# Design review: a minibinder against a bacterial 2'-5' RNA ligase

The target is 2'-5' RNA ligase from Brachybacterium sp. UMB0905, possibly one domain of the full protein. Enzymes of this family act on 2'-5' linkages in RNA. The binder is a 94-residue minibinder.

Target sequence: MMESGDQLTETVLLLAVPAAEPVVRQHRRELDRSAADGIPAHLTVVYPFKPLEEISEADHERLARIGREHVCLHVEGIRTAWFGDQVLFVEVKAPEEVHALTLDVASAFPEHPPYSGDVPLAQIVPHLTVGAGAPVAALRTAARAVDGALPFSQEVRAMELWAGPPVEGRAQPARWSRVRSYALGS

Starting binder sequence: SREERRREFKEELKRLLRMAERADREEDKKLLFKFRRKLRRIAKRAKGFPALHEVAKEVLFILAMGREYSIGGDPTFDDLKEAIEKLRRFLREN

Predicted complex (target, then binder):
Amino acid sequence: MMESGDQLTETVLLLAVPAAEPVVRQHRRELDRSAADGIPAHLTVVYPFKPLEEISEADHERLARIGREHVCLHVEGIRTAWFGDQVLFVEVKAPEEVHALTLDVASAFPEHPPYSGDVPLAQIVPHLTVGAGAPVAALRTAARAVDGALPFSQEVRAMELWAGPPVEGRAQPARWSRVRSYALGS
Amino acid sequence: SREERRREFKEELKRLLRMAERADREEDKKLLFKFRRKLRRIAKRAKGFPALHEVAKEVLFILAMGREYSIGGDPTFDDLKEAIEKLRRFLREN
Repeated sequence: MMESGDQLTETVLLLAVPAAEPVVRQHRRELDRSAADGIPAHLTVVYPFKPLEEISEADHERLARIGREHVCLHVEGIRTAWFGDQVLFVEVKAPEEVHALTLDVASAFPEHPPYSGDVPLAQIVPHLTVGAGAPVAALRTAARAVDGALPFSQEVRAMELWAGPPVEGRAQPARWSRVRSYALGS
Repeated sequence: SREERRREFKEELKRLLRMAERADREEDKKLLFKFRRKLRRIAKRAKGFPALHEVAKEVLFILAMGREYSIGGDPTFDDLKEAIEKLRRFLREN
């Protein structure tokens, strides 16, 4: 068991989607724990990624190289959708480009597969979460509001590394912040 | 022996099933997370025992559906109920 002063810092690789914020921000604040931790509207590339304290400069350079090998992504949020009846998200057009980035990162860092390996890579669905784990009536209300404000469109120019205290078992929000940005290619 | 190790893994799964049932009954998220962590360790350790490895991976996937795709998303207790039923069936049949 780690001592409290030695707890490793969790990370995520994500694509921030500022154009989604006017549509989803107020709903995410109420319905999505990651918003309470300070994480913006996003598409996940890999979570959890490598603990921050274990990321070397060579690792940062490798991530930067991967970023340059992908073109800037045109992300379009088109409608709400659901995983089961408990996760509300915005479905994005052309998800293959996001998935390709996930595959390249996972290939380069095989000890840190997305979702700890619990989800086969072929079954990962890129998505922009609006809410999870809230009463279904609240999620349905948010879905109607979000659908009425779609679509949004964003050119994503960078993959970002965000870091913060581990999420598991925490009752209260704890601040996550951006640590690095890796430019995507032209 | 190989047969002895197989029995030990089955006993570990039975103990994990009891942990999962308690987590569901008490709606205890910390215990749910502990169950998931221990199940991941069993899945890795049981690679030499295909049936045990496969059921552990299937239960982990049930817990991942719809939840682990979001940062900070947790498995639900409905997911846990489905995971419990899968594990019960396996232990009954094997």

The site on the target is mixed. One side is polar and charged: D118 sits in a loop with Y115, S116, G117, V119 and P120, and E168 and G169 lie in another loop. Elsewhere there is a more enclosed patch formed by V12, S34, I39, H42 and Y47. Between these regions lie F83, Q86, V87, H127 and T129, mostly on strands.

The starting binder meets this surface with two helices and the loop that follows them. On helix 2, F33 packs against target E168 and G169, R37 forms a salt bridge with E168, and R40 forms one with D118 while packing on S116. On helix 3, K57 hydrogen-bonds to the backbone of G117, L60 packs on D118, and F61 covers V119, P120 and Q123. In the loop, E68 packs on Y115 but lies close to D118, which has the same charge. Y69 packs on F83, Y115, V119 and H127, and its backbone hydrogen-bonds to Y115 and H127. S70 rests on T129, I71 fills the enclosed patch, and T76 packs on Q86. D78, at the start of helix 4, hydrogen-bonds to Q86.

Every structure and binding effect described here comes from computation, not from measurement. Whether any of these designs binds in reality is unknown. Each round mutates the incumbent, the best design so far, and is compared with it.

## Round 1: R40→E/R67→K

This pair of mutations ranks far lower than the starting design, which remains the incumbent. Binder R40 holds target D118 through a salt bridge, whereas R67, in the loop, only grazes Q86, V87, A132 and G133. With both changed, the model finds no dependable placement for the binder, so no new contacts can be read. A likely reason is that E40 sets a negative charge against the negative D118, though the pair does not separate the two effects.

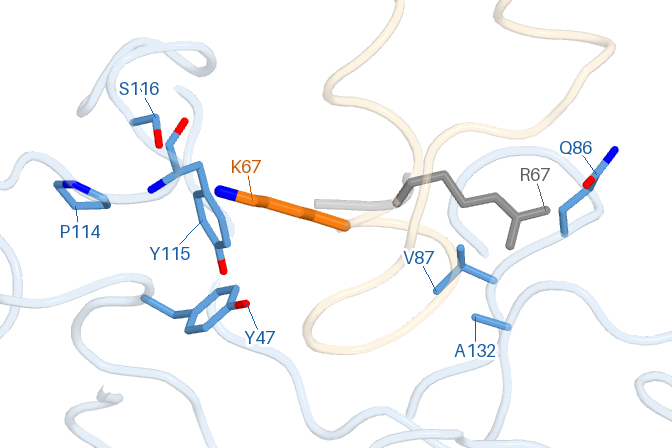
Close-up of R67→K, with the variant laid onto the earlier design's pose: old side chain gray, new one orange, and target residues Y47, Q86, V87, P114, Y115, S116 and A132 blue. These views use one predicted model apiece and draw its polar contacts as dashes; some don't hold up in repeat predictions, and the text doesn't count them.

## Round 2: G66→V/I71→R

The double mutant is predicted to bind more weakly, and the incumbent stays. Binder G66 makes only slight contact with target F83 and V87. I71 is far more engaged, packing against V12, S34, I39, H42 and Y47. The variant's pose is too uncertain to show what replaces those contacts. Arginine is larger than isoleucine and charged, which probably suits this partly nonpolar patch poorly, but G66→V may also contribute.

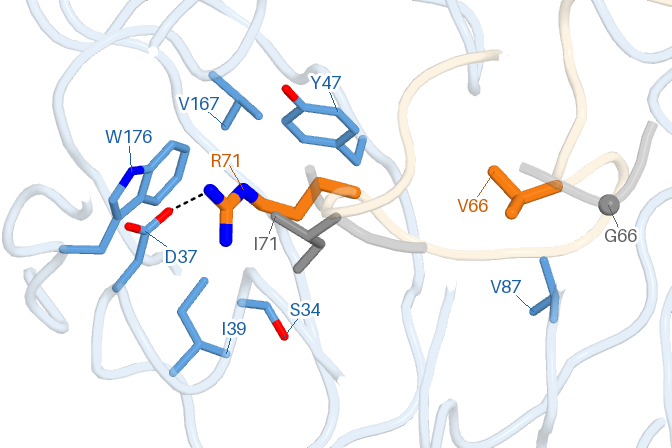
Close-up of I71→R and G66→V, with target residues S34, D37, I39, Y47, V87, V167 and W176.

## Round 3: L60→V

Shortening this helix 3 side chain lowers the ranking, so the mutation is not kept. In the incumbent, binder L60 packs on target D118. Valine is also nonpolar but smaller, and may cover less of that surface. The model does not place the variant reliably, so the contacts cannot show why so modest a change matters.

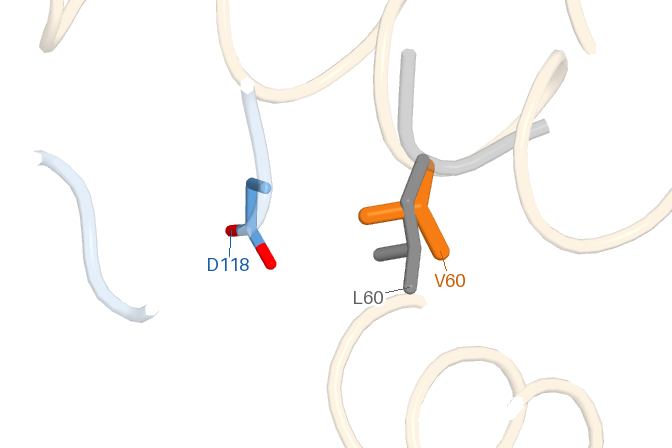
Close-up of L60→V beside target residue D118.

## Round 4: K57→Q/E68→G

This combination ranks far higher and becomes the incumbent, carrying both mutations forward. On helix 3, K57 gives up its hydrogen bond to the backbone of target G117, and Q57 lies only lightly against G117 and D118. In the loop, E68 loses its packing on Y115, and G68 just brushes that residue. Binder M65 now packs on F83. The gain may come partly from removing E68's negative charge from the neighborhood of D118, but the mutations were not tested apart.

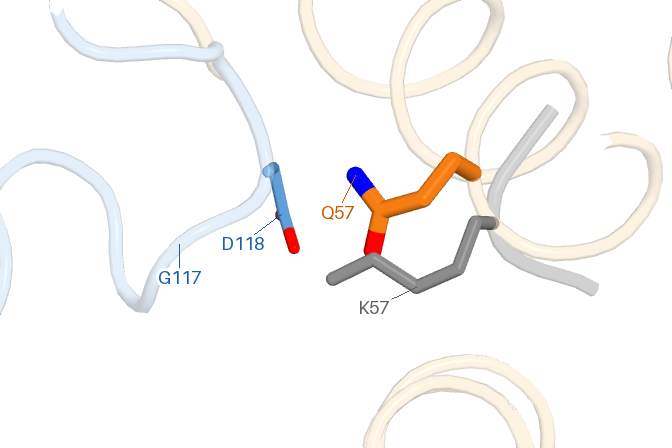
Close-up of K57→Q, with target residues G117 and D118.

## Round 5: Q57→L/F61→H

Predicted binding weakens with this pair, and the incumbent keeps Q57 and F61. L57 touches target G117 and D118 as lightly as Q57 does. H61 still packs on V119 and also reaches P120, while M65 loses its packing on F83. Histidine is more polar than phenylalanine and may suit the V119 and P120 surface less well. The contacts at these two positions do not by themselves account for the drop.

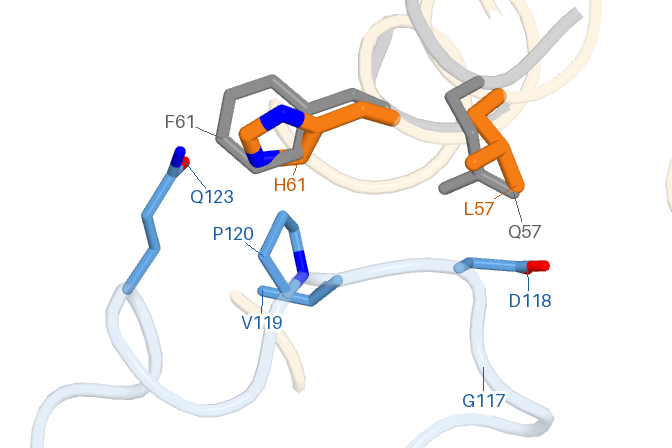
Close-up of F61→H and Q57→L, with target residues G117, D118, V119, P120 and Q123.

## Round 6: G72→Q/D74→I

Both loop mutations are rejected: together they rank far lower than the incumbent. The binder's G72 barely meets target R33 and V167, while Q72 hydrogen-bonds to D37 and packs on Y47 and V167. D74 hydrogen-bonds to the backbone of G169; I74 gives that up and packs on V167 instead. Losing a polar partner for G169 may hurt, but the added contacts elsewhere leave the size of the fall largely unexplained.

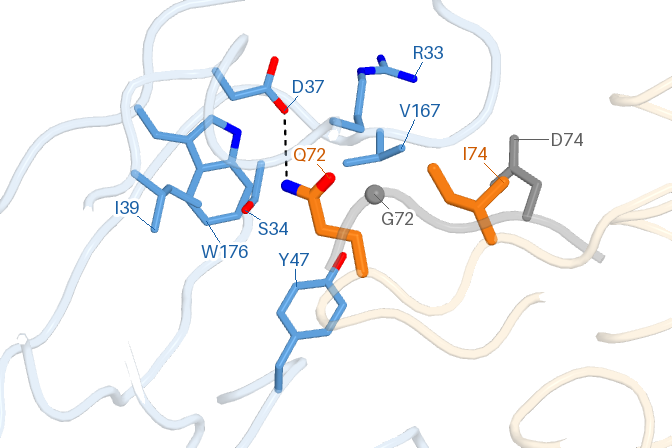
Close-up of G72→Q and D74→I, with target residues R33, S34, D37, I39, Y47, V167 and W176.

## Round 7: D78→E

This mutation ranks level with the incumbent and is not carried forward. D78, at the start of helix 4, has no steady target contact in the current design, having lost the hydrogen bond to Q86 seen at the outset. E78 makes only a faint contact with Q86. The charge is unchanged and the side chain only slightly longer, which fits the lack of any clear effect.

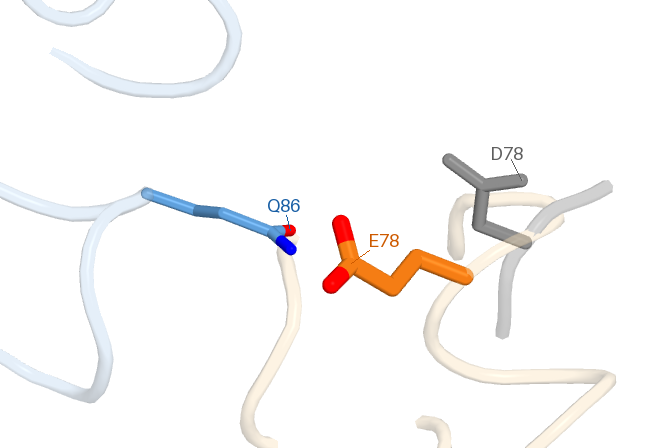
Close-up of D78→E beside target residue Q86.

## Round 8: R36→F/R67→K

The pair is predicted to bind much more weakly, leaving the incumbent in place. On helix 2, binder R36 forms a salt bridge with target E168; F36 packs on D118 instead. In the loop, R67 lightly touches Q86 and G133, and K67 has only a slight contact with A132. Replacing a positive side chain with an uncharged one opposite E168 is a plausible cause, though R67→K is present too.

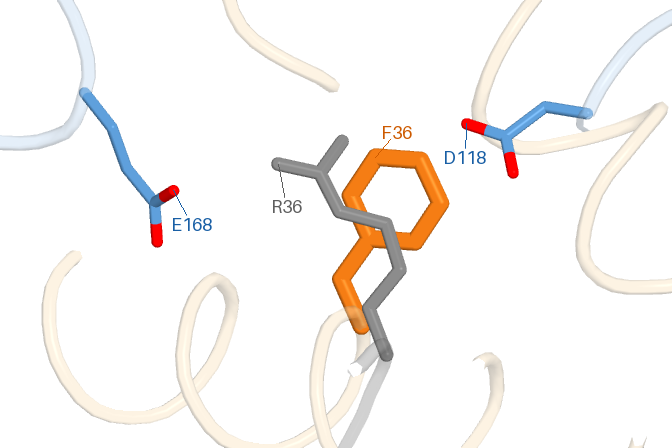
Close-up of R36→F, with target residues D118 and E168.

## Round 9: R40→N

On its own, this mutation ranks far lower, and R40 stays in the incumbent. The original arginine packs on target S116 and forms a salt bridge with D118. Asparagine is shorter and neutral, so it cannot supply that charge pairing, which probably explains much of the loss. The computed pose is no longer trustworthy enough to describe any contacts of N40.

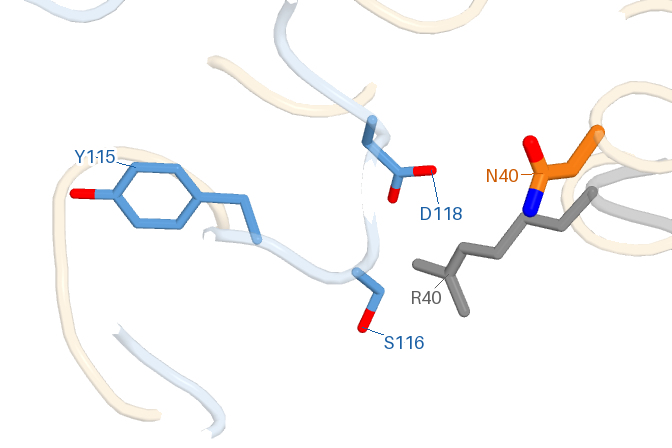
Close-up of R40→N, with target residues Y115, S116 and D118.

## Round 10: R40→T

Threonine at the same helix 2 position is also predicted to be far weaker, so the incumbent is unchanged. The contacts at stake are again R40's packing on target S116 and its salt bridge with D118. Threonine is small and uncharged, and the missing positive charge is the likeliest reason. Here too, the model gives no clear position from which to judge the new side chain.

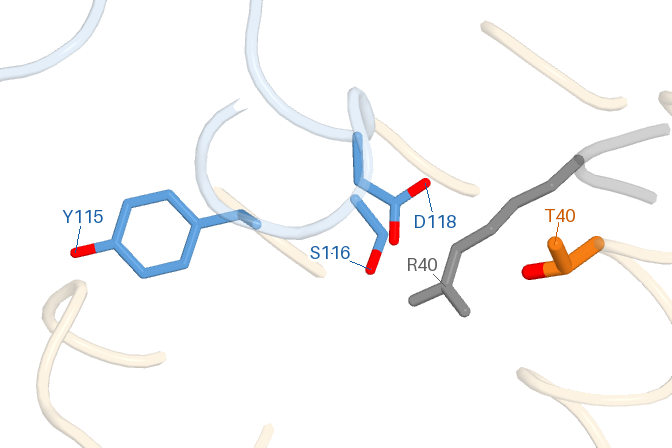
Close-up of R40→T, with target residues Y115, S116 and D118.

## Round 11: R67→G/Y69→M

This loop pair ranks higher and becomes the incumbent, joining Q57 and G68. R67 only skims target Q86 and G133, and G67 touches V87 just as lightly. Y69 packs on F83, V119 and H127; M69 keeps those contacts and adds Y115, while its backbone hydrogen-bonds to Y115 and H127. Binder F61 also packs on Q123 now. Methionine's nonpolar side chain appears to suit this mixed surface, though the benefit cannot be assigned to either mutation alone.

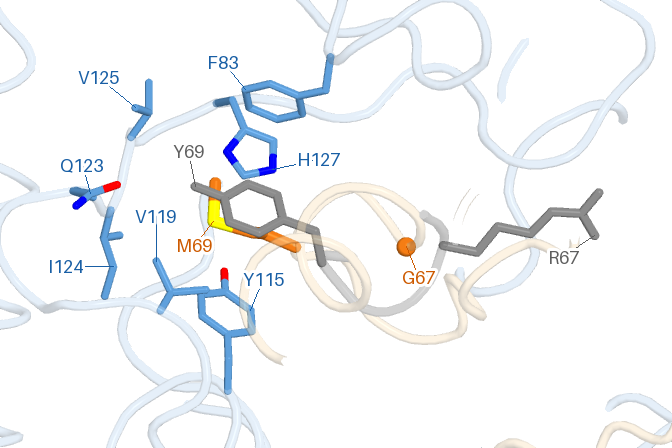
Close-up of Y69→M and R67→G, with target residues F83, Y115, V119, Q123, I124, V125 and H127.

## Round 12: M65→K

The mutation improves the predicted ranking and is carried forward in the new incumbent. Binder M65 packs on target F83; K65 instead hydrogen-bonds to Q86 and packs on V87. T76 and D79 also gain hydrogen bonds to Q86, while M69 loses its packing on F83 and V119. A long, polar side chain probably suits Q86 well enough to outweigh the lost packing. Since this is a single mutation, the gain belongs to it, including the shifts it causes nearby.

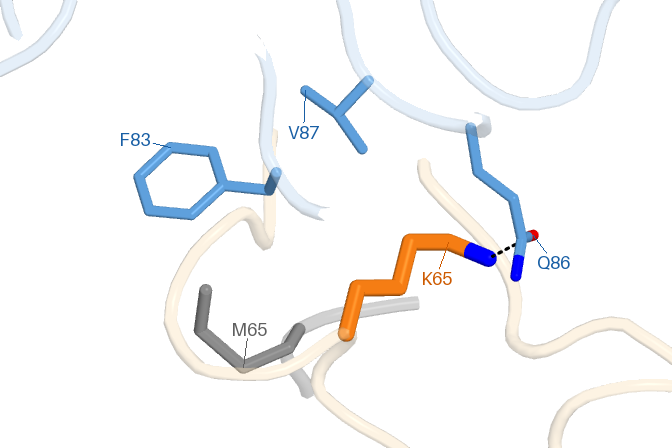
Close-up of M65→K, with target residues F83, Q86 and V87.

## Round 13: F61→Q/A64→H

Both helix 3 mutations are dropped after ranking far lower together. F61 packs on target V119, P120 and Q123; Q61 keeps P120 and hydrogen-bonds to Q123, but loses V119. A64 makes slight contact with D118 and V119, whereas H64 packs on Y115, D118 and V119 and hydrogen-bonds to D118. Meanwhile K65 loses Q86 and V87, and T76 loses its hydrogen bond to Q86. The polar Q61 is probably a poorer cover for V119 than the aromatic F61, but A64→H may share the blame.

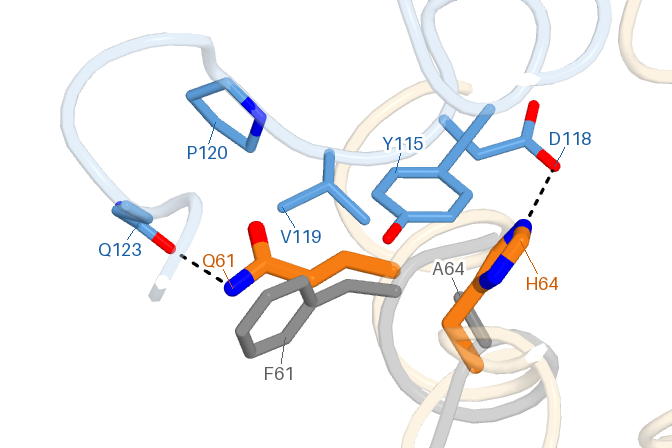
Close-up of F61→Q and A64→H, with target residues Y115, D118, V119, P120 and Q123.

## Round 14: F33→Y/T76→L

The incumbent holds, as this pair is predicted to bind more weakly. On helix 2, Y33 packs on target E168 and G169 just as F33 does. In the loop, T76 hydrogen-bonds to Q86, while L76 can only pack against it. K65 also loses its contacts with Q86 and V87, although M69 regains F83 and V119. A nonpolar leucine is likely a worse match for Q86, but the two mutations are not separated.

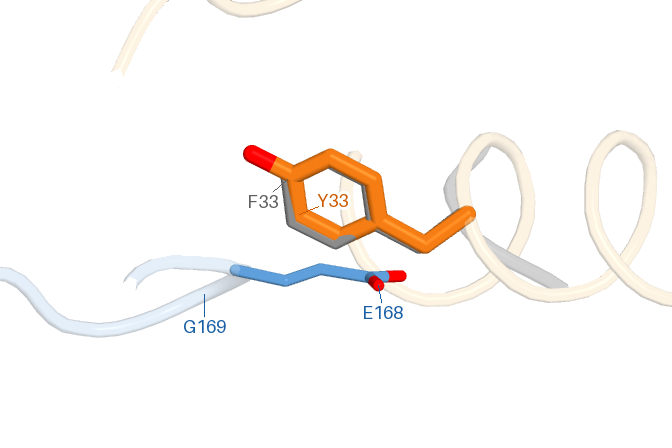
Close-up of F33→Y, with target residues E168 and G169.

## Round 15: I71→V/D74→N

Two conservative-looking loop mutations rank far lower together, and neither is kept. I71 packs on target V12, S34, I39, H42 and Y47; V71 retains V12, I39 and Y47 only. D74 lightly touches E168 and G169, and N74 has no lasting contact. Farther away, K65 loses Q86 and V87, D79 loses Q86, and M69 regains F83 and V119. The smaller valine probably fills the patch less fully, though that alone may not explain so large a fall.

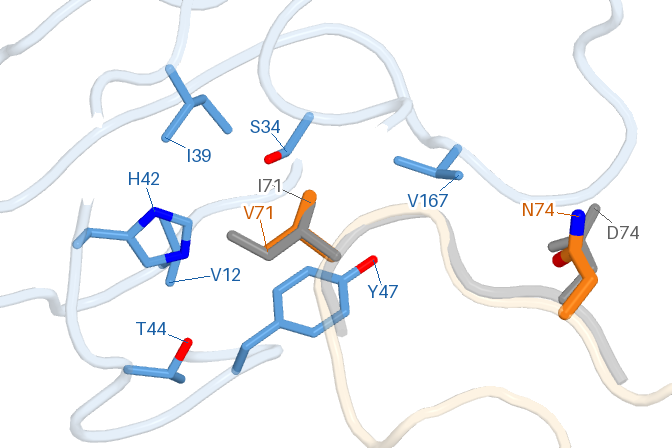
Close-up of I71→V and D74→N, with target residues V12, S34, I39, H42, T44, Y47 and V167.

## Round 16: R40→Q/I71→R

This pair is predicted to bind far more weakly, and the incumbent is retained. It alters two well-engaged binder residues: R40, which pairs with target D118 and packs on S116, and I71, which packs on V12, S34, I39, H42 and Y47. The binder's modelled placement becomes unreliable, hiding any new contacts. Neutral Q40 cannot replace the salt bridge, which likely contributes, but the share due to I71→R is unknown.

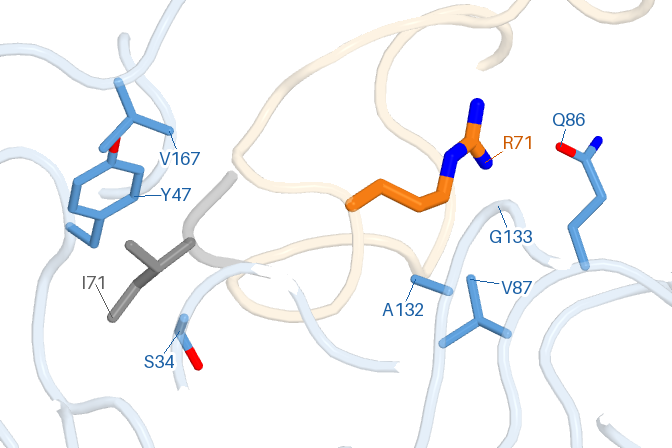
Close-up of I71→R, with the variant laid onto the earlier design's pose and target residues S34, Y47, Q86, V87, A132, G133 and V167.

## The final design

The best design overall is the one reached with M65→K. It carries K57→Q, M65→K, R67→G, E68→G and Y69→M, and ranks far higher than the starting binder.

Final binder sequence: SREERRREFKEELKRLLRMAERADREEDKKLLFKFRRKLRRIAKRAKGFPALHEVAQEVLFILAKGGGMSIGGDPTFDDLKEAIEKLRRFLREN

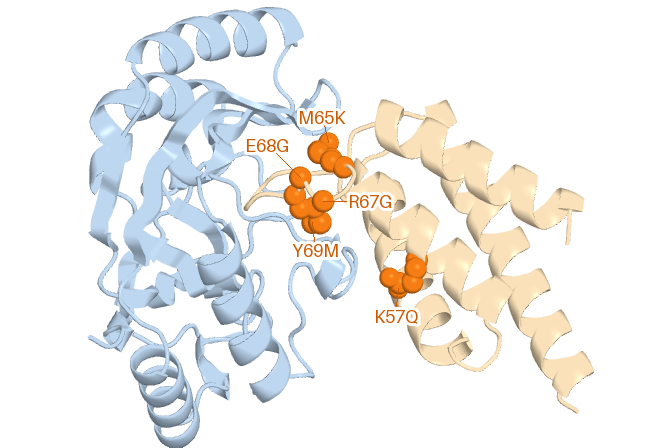
The whole final complex, with the target pale blue, the binder pale orange, and the side chains that differ from the start shown as orange spheres.

## What this target wants from a binder

The predictions favor a positive side chain facing target D118. Binder R40 fills that role, and both neutral replacements tested alone, N and T, rank far lower; E and Q also fail, each alongside another mutation. Near E168, the final model has salt bridges from R36 and R37. Keeping R36 looks prudent, although R36→F was tried only with R67→K. A negative side chain near D118 is best avoided: removing E68 accompanies a large gain, shared with K57→Q.

The V119, P120 and Q123 surface appears to want an aromatic cover. F61 provides it, and the two pairs containing H or Q there both rank lower. Nearby, L60 is favored over the smaller V against D118. For the patch formed by V12, S34, I39, H42 and Y47, the predictions favor I71: every pair that replaces it, with smaller V or charged R, ranks lower. Each includes a second mutation, so this preference is likely rather than isolated.

Q86 favors polar partners. K65 is the clearest case, tested alone, and in the final model T76 and D79 also hydrogen-bond to Q86. Replacing T76 with nonpolar L is discouraged, with the caution that F33→Y came with it. M69 works well beside Y115 and H127, where its backbone makes the hydrogen bonds, but its benefit is not separated from that of G67. Finally, the G72 and D74 stretch is best left alone: the pairs that alter it rank far lower, even when new contacts appear. On this target, adding contacts is no substitute for keeping the charge pairing and the well-filled patches.